# Mutating a minibinder against the Clp protease subunit

How can a small protein cover an oily helical surface while also accommodating the charged groups around it? This site on the ATP-dependent Clp protease proteolytic subunit poses that problem, with aliphatic and aromatic side chains lying between aspartates at one end and mixed charges at the other.

Target sequence: MFLTGEINDDVADLIVAQLFYLESVDRNKDVYLYINSPGGSVTAGLAIYDTMQYVSCDVATLCVGQAASMGAVLLAAGTSGKRLALPNARVMIHQPLGGAQGQASDMEIQVKETLRLKKRLNEILVLATRQPVEVIEKYTDRVFFLTAEEAVQYGIVHKVASHRAH

Starting three-helix binder: GPLTPEELARRVVDAMLDFIDARAESPEAEEEARQRLYAASEEAVETLDPDDLEAAMDGLQPEFQREFEERKRRRRRRHHH

Here is the predicted structure of the unmutated complex.
Amino acid sequence: MFLTGEINDDVADLIVAQLFYLESVDRNKDVYLYINSPGGSVTAGLAIYDTMQYVSCDVATLCVGQAASMGAVLLAAGTSGKRLALPNARVMIHQPLGGAQGQASDMEIQVKETLRLKKRLNEILVLATRQPVEVIEKYTDRVFFLTAEEAVQYGIVHKVASHRAH
Amino acid sequence: GPLTPEELARRVVDAMLDFIDARAESPEAEEEARQRLYAASEEAVETLDPDDLEAAMDGLQPEFQREFEERKRRRRRRHHH
């Protein structure tokens, strides 16, 4: 199952439906989510995240090309021990992008929601990597690029895969 | 007679499309559609060899994508007044 390109509501709808279908095919067989994504909608990505945690089967993740922003969060959301990156993959993490428009009261609501989502994404990364929150906040404070090997060091993935396993 | 691999896969595809529609309506509709998706999927898995189910599902991918886009357009029109 492939997540390629920008994450939006359409992509989330298709991925979520397919996760439930694949769970039914064989609950003991891993579902593989191949990720090559620059990121996108946080709320669409969280729908995918929640479904990955909800299904009874393990969801293995593999970064092919890039996993950036919400794509990196979903890469890290794979089942512990089943998160991989190919050797030339690039992982990029940063805080949610946001803007606010409208009346001052509406802008305050939008900013509060952006900060809530930022906190939630950092919590997901802390749980996945087992890094201290201070480390995660430092990396998400600005754009930060990781090689496949650096992504292993920081706990985003467990292994750099150069060959298909037997 | 028994349902063909294509007919069983069609029921799964239709259930996935119904589930996607239901997600836009309410949590209750979503849960009901999810259960119907499980039921359709379990019937296909119990009836078909895994390879036959996979091939039939692969064969329906273009139609799944086309119907997904069509249903999406219908939902967007219903929300415009």

All structures and effects on binding described here are computed, not measured. Each mutant is built on and compared with the parent, the best design so far. Mutations are always in the binder.

## Tryptophan in place of Gln61

Problem: Gln61, on helix 3, has no lasting contact with the target. What does a large aromatic ring do here?

Solution: The mutation is predicted to be helpful and is kept. Trp61 rests against the target's Gln18 and Tyr21, probably burying surface that glutamine left open.

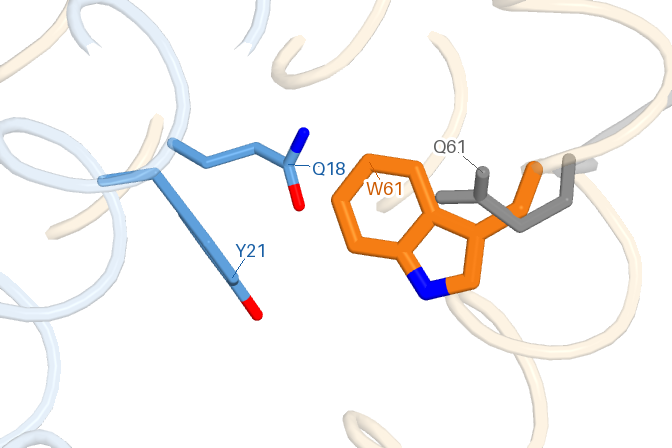
Tryptophan (orange) in place of Gln61 (gray), with target Gln18 and Tyr21 (blue). Dashes in these pictures mark polar contacts in a single prediction; the description keeps to bonds found in a majority of the models.

## Isoleucine in place of Tyr38, arginine in place of His79, glutamine in place of His81

Problem: Tyr38, on helix 2, touches target Phe20 and Ser24 and hydrogen-bonds to Glu23. Neither histidine engages the target. How does this mutant fare?

Solution: It is predicted to destabilize the complex greatly. Ile38 only grazes Ser24, the other new residues make no steady contact, and binder Arg23 and Ser41 each lose an interaction. Losing tyrosine's ring and hydroxyl is the likeliest cause, though it is not tested alone.

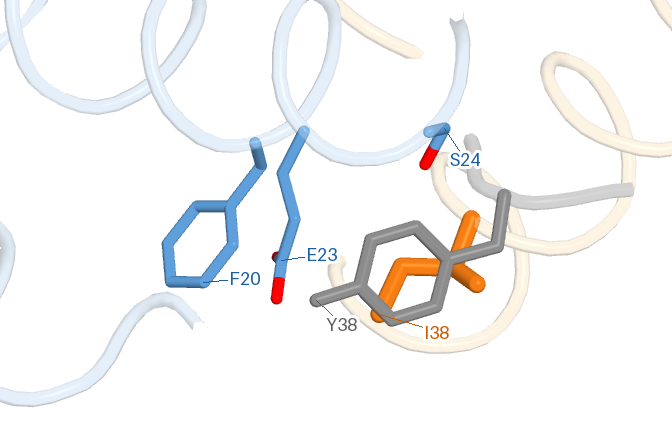
Isoleucine in place of Tyr38, with target Phe20, Glu23 and Ser24.

## Asparagine in place of Asp58, methionine in place of Gln65, arginine in place of His79

Problem: Of these helix 3 residues, only Gln65 meets the target, brushing Leu14. What follows from changing all three?

Solution: Together they are predicted to stabilize the complex, and all join the parent. Met65 settles against Leu14, and binder Arg76 gains a salt bridge to target Asp10. Methionine plausibly suits the oily leucine, but the credit belongs to the set.

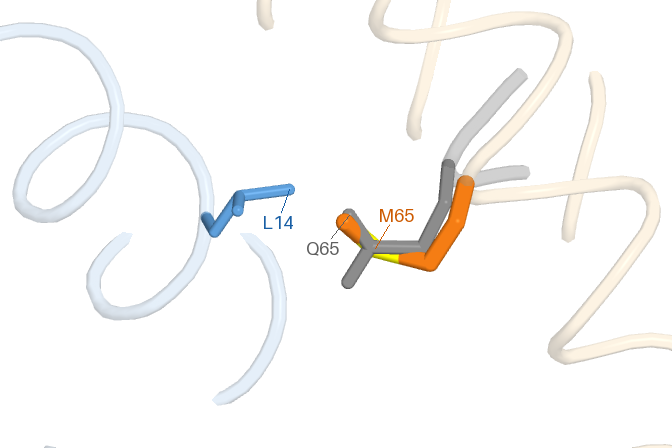
Methionine in place of Gln65, with target Leu14.

## Tyrosine in place of Arg34

Problem: Arg34, on helix 2, lies against target Phe20 and Tyr54, hydrogen-bonding to the latter. Can tyrosine stand in?

Solution: This swap is predicted to be very harmful. Tyr34 keeps Phe20 but loses Tyr54, binder Tyr38 lets go of target Phe20 and Glu23, and the Arg76 salt bridge disappears. Arginine's flexible reach may both secure Tyr54 and leave room for Tyr38.

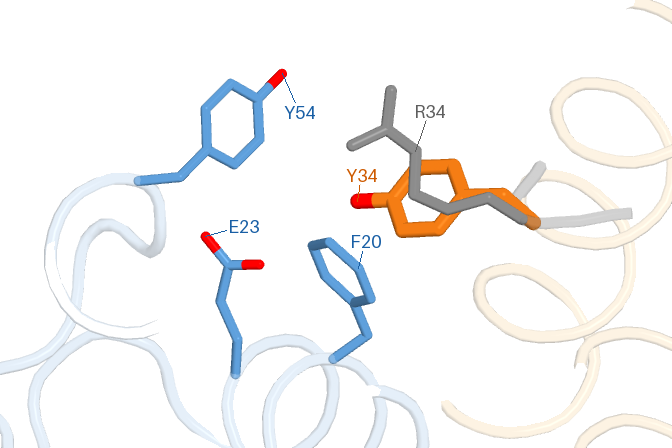
Tyrosine in place of Arg34, with target Phe20, Glu23 and Tyr54.

## Asparagine in place of Arg34, glutamate in place of Lys72

Problem: Arg34 contacts target Phe20 and Tyr54, while Lys72, on helix 3, forms a salt bridge with target Asp10. What if one shortens and the other reverses charge?

Solution: The pair is predicted to destabilize the complex severely, and the binder cannot be placed reliably. Lost reach, repulsion from Asp10 or both could be responsible.

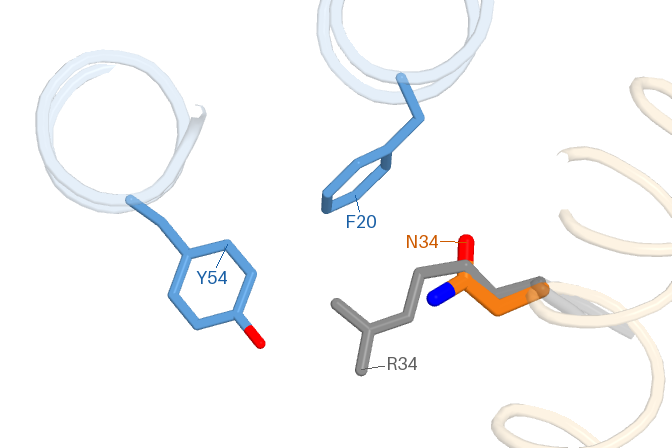
Asparagine in place of Arg34, overlaid on the parent's pose, with target Phe20 and Tyr54.

## Arginine in place of Glu6, glutamate in place of Pro50

Problem: Neither Glu6, on helix 1, nor Pro50, at the start of helix 3, steadily touches the target. Does replacing them matter?

Solution: The combination is predicted to be helpful, and both mutations carry forward. Glu50 reaches target Val25 and Asp26, and binder Leu53 meets target Tyr21. The added packing may outweigh the like charge near Asp26 and the loss of Arg76's salt bridge, although Arg6 could also contribute.

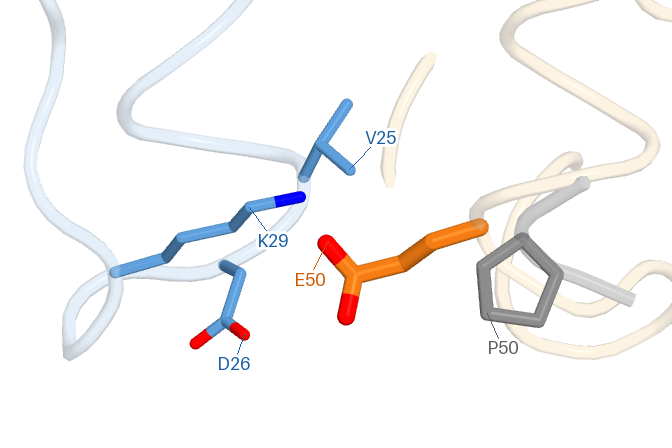
Glutamate in place of Pro50, with target Val25, Asp26 and Lys29.

## Arginine in place of Ile20

Problem: Ile20, on helix 1, sits against target Asp13 and Ala17. How does a positive charge fare here?

Solution: Arginine is predicted to be very harmful, leaving no dependable binding arrangement. Despite the nearby aspartate, the space over Ala17 probably calls for a compact, nonpolar side chain.

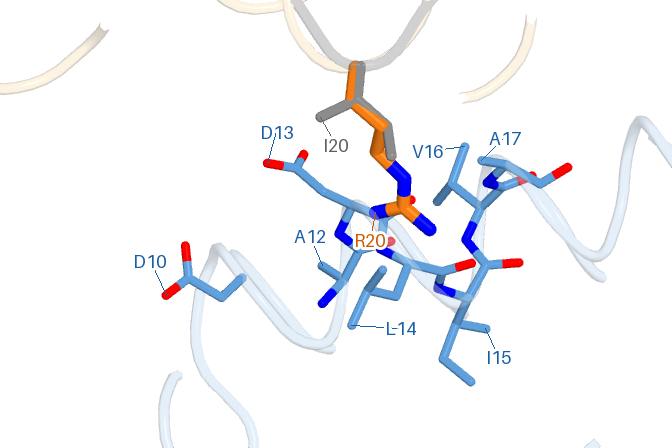
Arginine in place of Ile20, overlaid on the parent's pose, with target residues including Asp13, Val16 and Ala17.

## Lysine in place of both Arg34 and Phe68

Problem: Arg34 touches target Phe20 and hydrogen-bonds to Tyr54. Phe68, on helix 3, covers target Asp10 and Leu14. What do two lysines do?

Solution: They are predicted to destabilize the complex greatly, and its geometry becomes uncertain. Lysine keeps arginine's charge but lacks its broad hydrogen-bonding tip, and it offers Leu14 no ring. Either shortfall might explain the result.

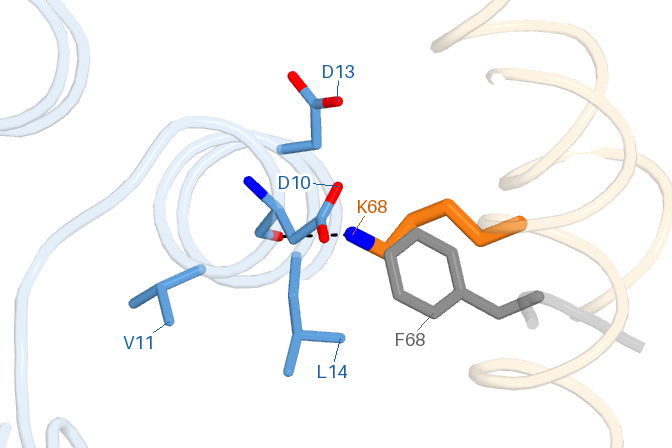
Lysine in place of Phe68, with target Asp10, Val11, Asp13 and Leu14.

## Glutamate in place of Arg23

Problem: Arg23, on helix 1, forms a salt bridge with target Asp13 and leans on Val16. What is the effect of an acid here?

Solution: The reversal is predicted to be highly harmful. No trustworthy pose emerges, presumably because attraction to Asp13 becomes repulsion.

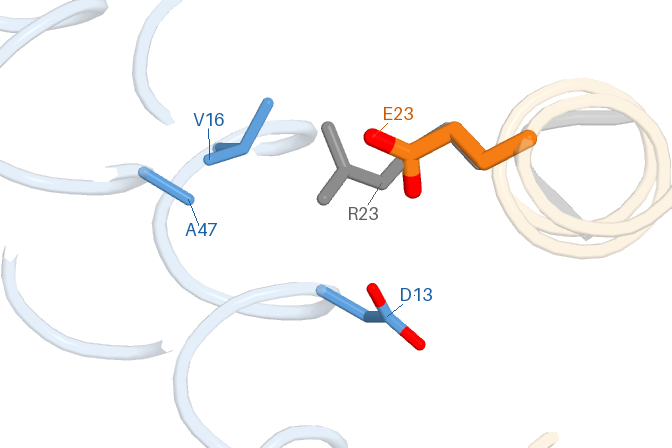
Glutamate in place of Arg23, with target Asp13, Val16 and Ala47.

## Glutamine in place of Glu42, tyrosine in place of Met65

Problem: Glu42, on helix 2, makes a salt bridge with target Arg27, and Met65 touches target Leu14. How does the double mutant compare?

Solution: It is predicted to be harmless but no better, so the parent stays. Gln42 merely skims target Ser24 and Arg27, while Tyr65 keeps Leu14 and hydrogen-bonds to target Gln18. Target Tyr21 regains binder Trp61 but loses Leu53. Gains and losses may cancel.

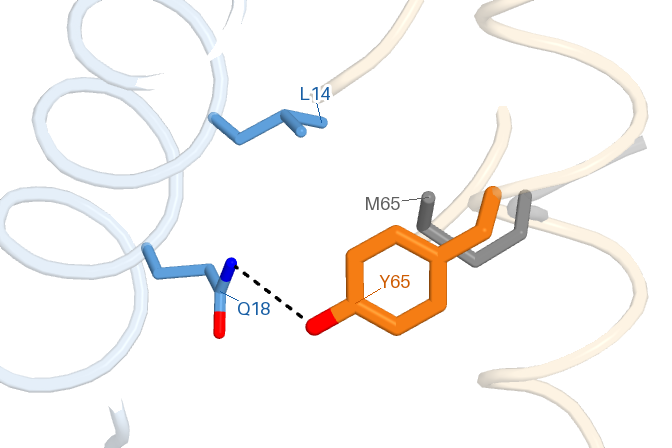
Tyrosine in place of Met65, with target Leu14 and Gln18.

## Glutamine in place of Arg36, serine in place of Asp49

Problem: Arg36, on helix 2, and Asp49, in a loop, have no regular target partners. What does removing their charges do?

Solution: These mutations are predicted to be harmless, with no gain, and are not kept. Neither new residue engages the target, which probably explains why little changes.

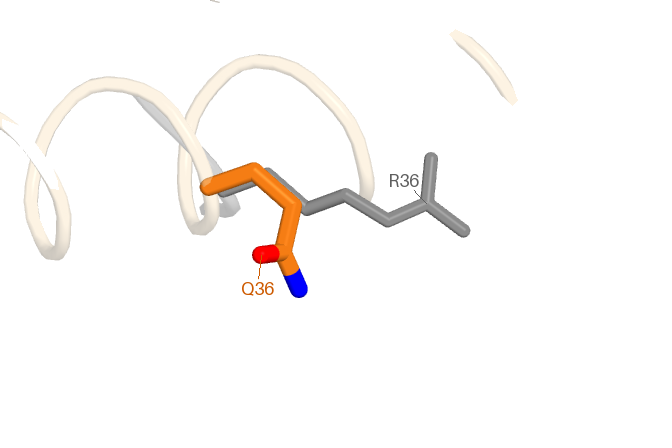
Glutamine in place of Arg36, with no target residue near enough to draw.

## Tryptophan in place of Phe68, glutamate in place of Lys72

Problem: Phe68 covers target Asp10 and Leu14, and Lys72 pairs with Asp10. What comes of a larger ring and an opposite charge?

Solution: The mutant is predicted to destabilize the complex sharply. Trp68 retains both partners, but Glu72 sits near the negative Asp10 and Asp13 of the target. Binder Glu50 and Leu53 also lose target Val25 and Tyr21, respectively. Repulsion is the likelier cause, though glutamate is never tested alone here.

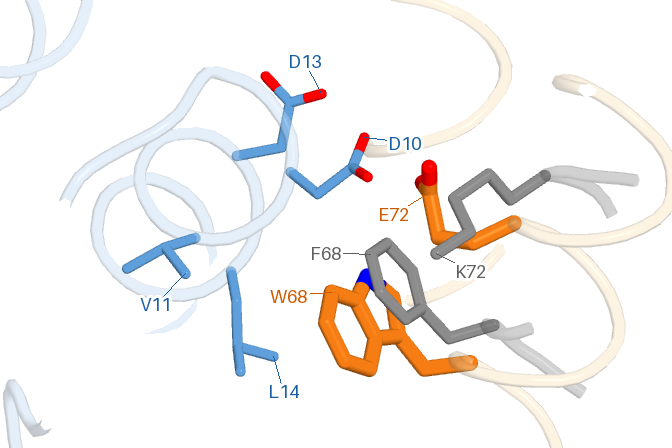
Tryptophan in place of Phe68 and glutamate in place of Lys72, with target Asp10, Val11, Asp13 and Leu14.

## Serine in place of Glu50, tryptophan in place of Phe64

Problem: Glu50 touches target Val25 and the like-charged Asp26. Phe64, on helix 3, rests on target Leu14. What if one shrinks and the other grows?

Solution: This pairing is predicted to be harmful, though less drastically than the previous one. Trp64 keeps Leu14 and adds target Gln18, but Ser50 disengages and binder Leu53 leaves target Tyr21. Those losses may dominate, or the bigger ring may fit less well.

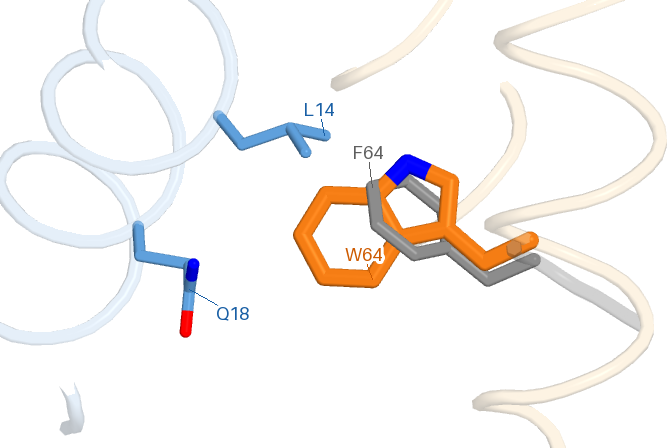
Tryptophan in place of Phe64, with target Leu14 and Gln18.

## Phenylalanine in place of Leu37

Problem: Leu37, on helix 2, lightly brushes target Ala17, Phe20 and Tyr21. What does more bulk do?

Solution: Phenylalanine is predicted to be very harmful, and the binder finds no convincing position. Leucine's light contacts do not explain this, but a rigid ring may crowd the interface or the binder's core.

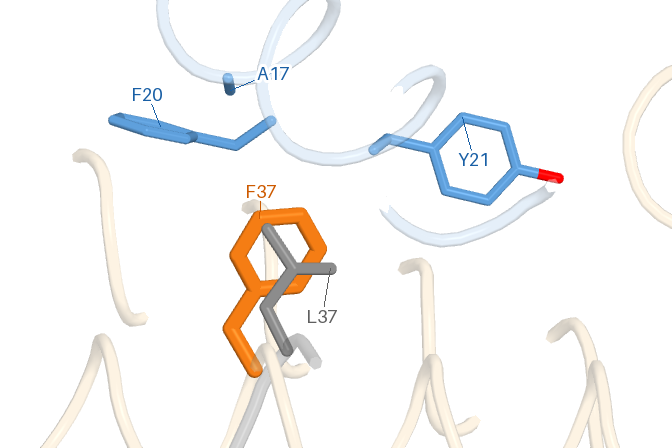
Phenylalanine in place of Leu37, with target Ala17, Phe20 and Tyr21.

## Aspartate in place of Arg23

Problem: Arg23 pairs with target Asp13 and touches Val16. Does a shorter acid behave differently from glutamate?

Solution: Aspartate, too, is predicted to destabilize the complex greatly, with no reliable pose. Both results suggest that a negative charge is poorly tolerated opposite Asp13.

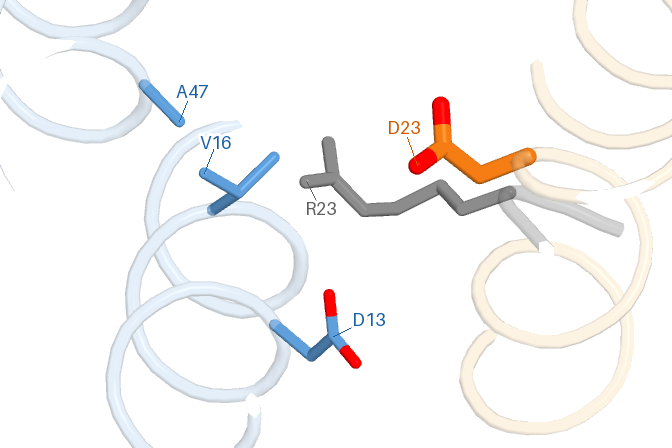
Aspartate in place of Arg23, with target Asp13, Val16 and Ala47.

## What this target wants from a binder

The best design carries Arg6, Glu50, Asn58, Trp61, Met65 and Arg79, and is predicted to bind far better than the starting one.

Final sequence: GPLTPRELARRVVDAMLDFIDARAESPEAEEEARQRLYAASEEAVETLDEDDLEAAMNGLWPEFMREFEERKRRRRRRRHH

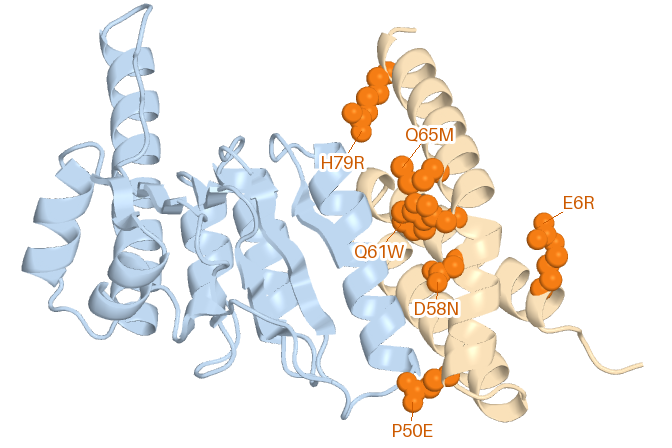
The final complex, with the target pale blue, the binder pale orange and mutated side chains as orange spheres.

The predictions favor a broad nonpolar face. Binder Val12, Met16, Phe19 and Ile20 cover the target around Ala17, Phe20 and Tyr21, while binder Phe64, Met65 and Phe68 surround target Leu14. A large aromatic at binder position 61 extends this face to target Gln18, and a side chain at 50 long enough to reach target Val25 may help too.

Around that face, they favor positive charges at binder positions 23 and 72, opposite target Asp13 and Asp10. They also favor the binder's Arg34 and Tyr38, which both lie on target Phe20 while hydrogen-bonding to Tyr54 and Glu23, respectively. They disfavor acids facing Asp10 and Asp13, arginine at 20, an aromatic ring at 37, and replacements that give up the reach and hydrogen bonds of positions 34 and 38.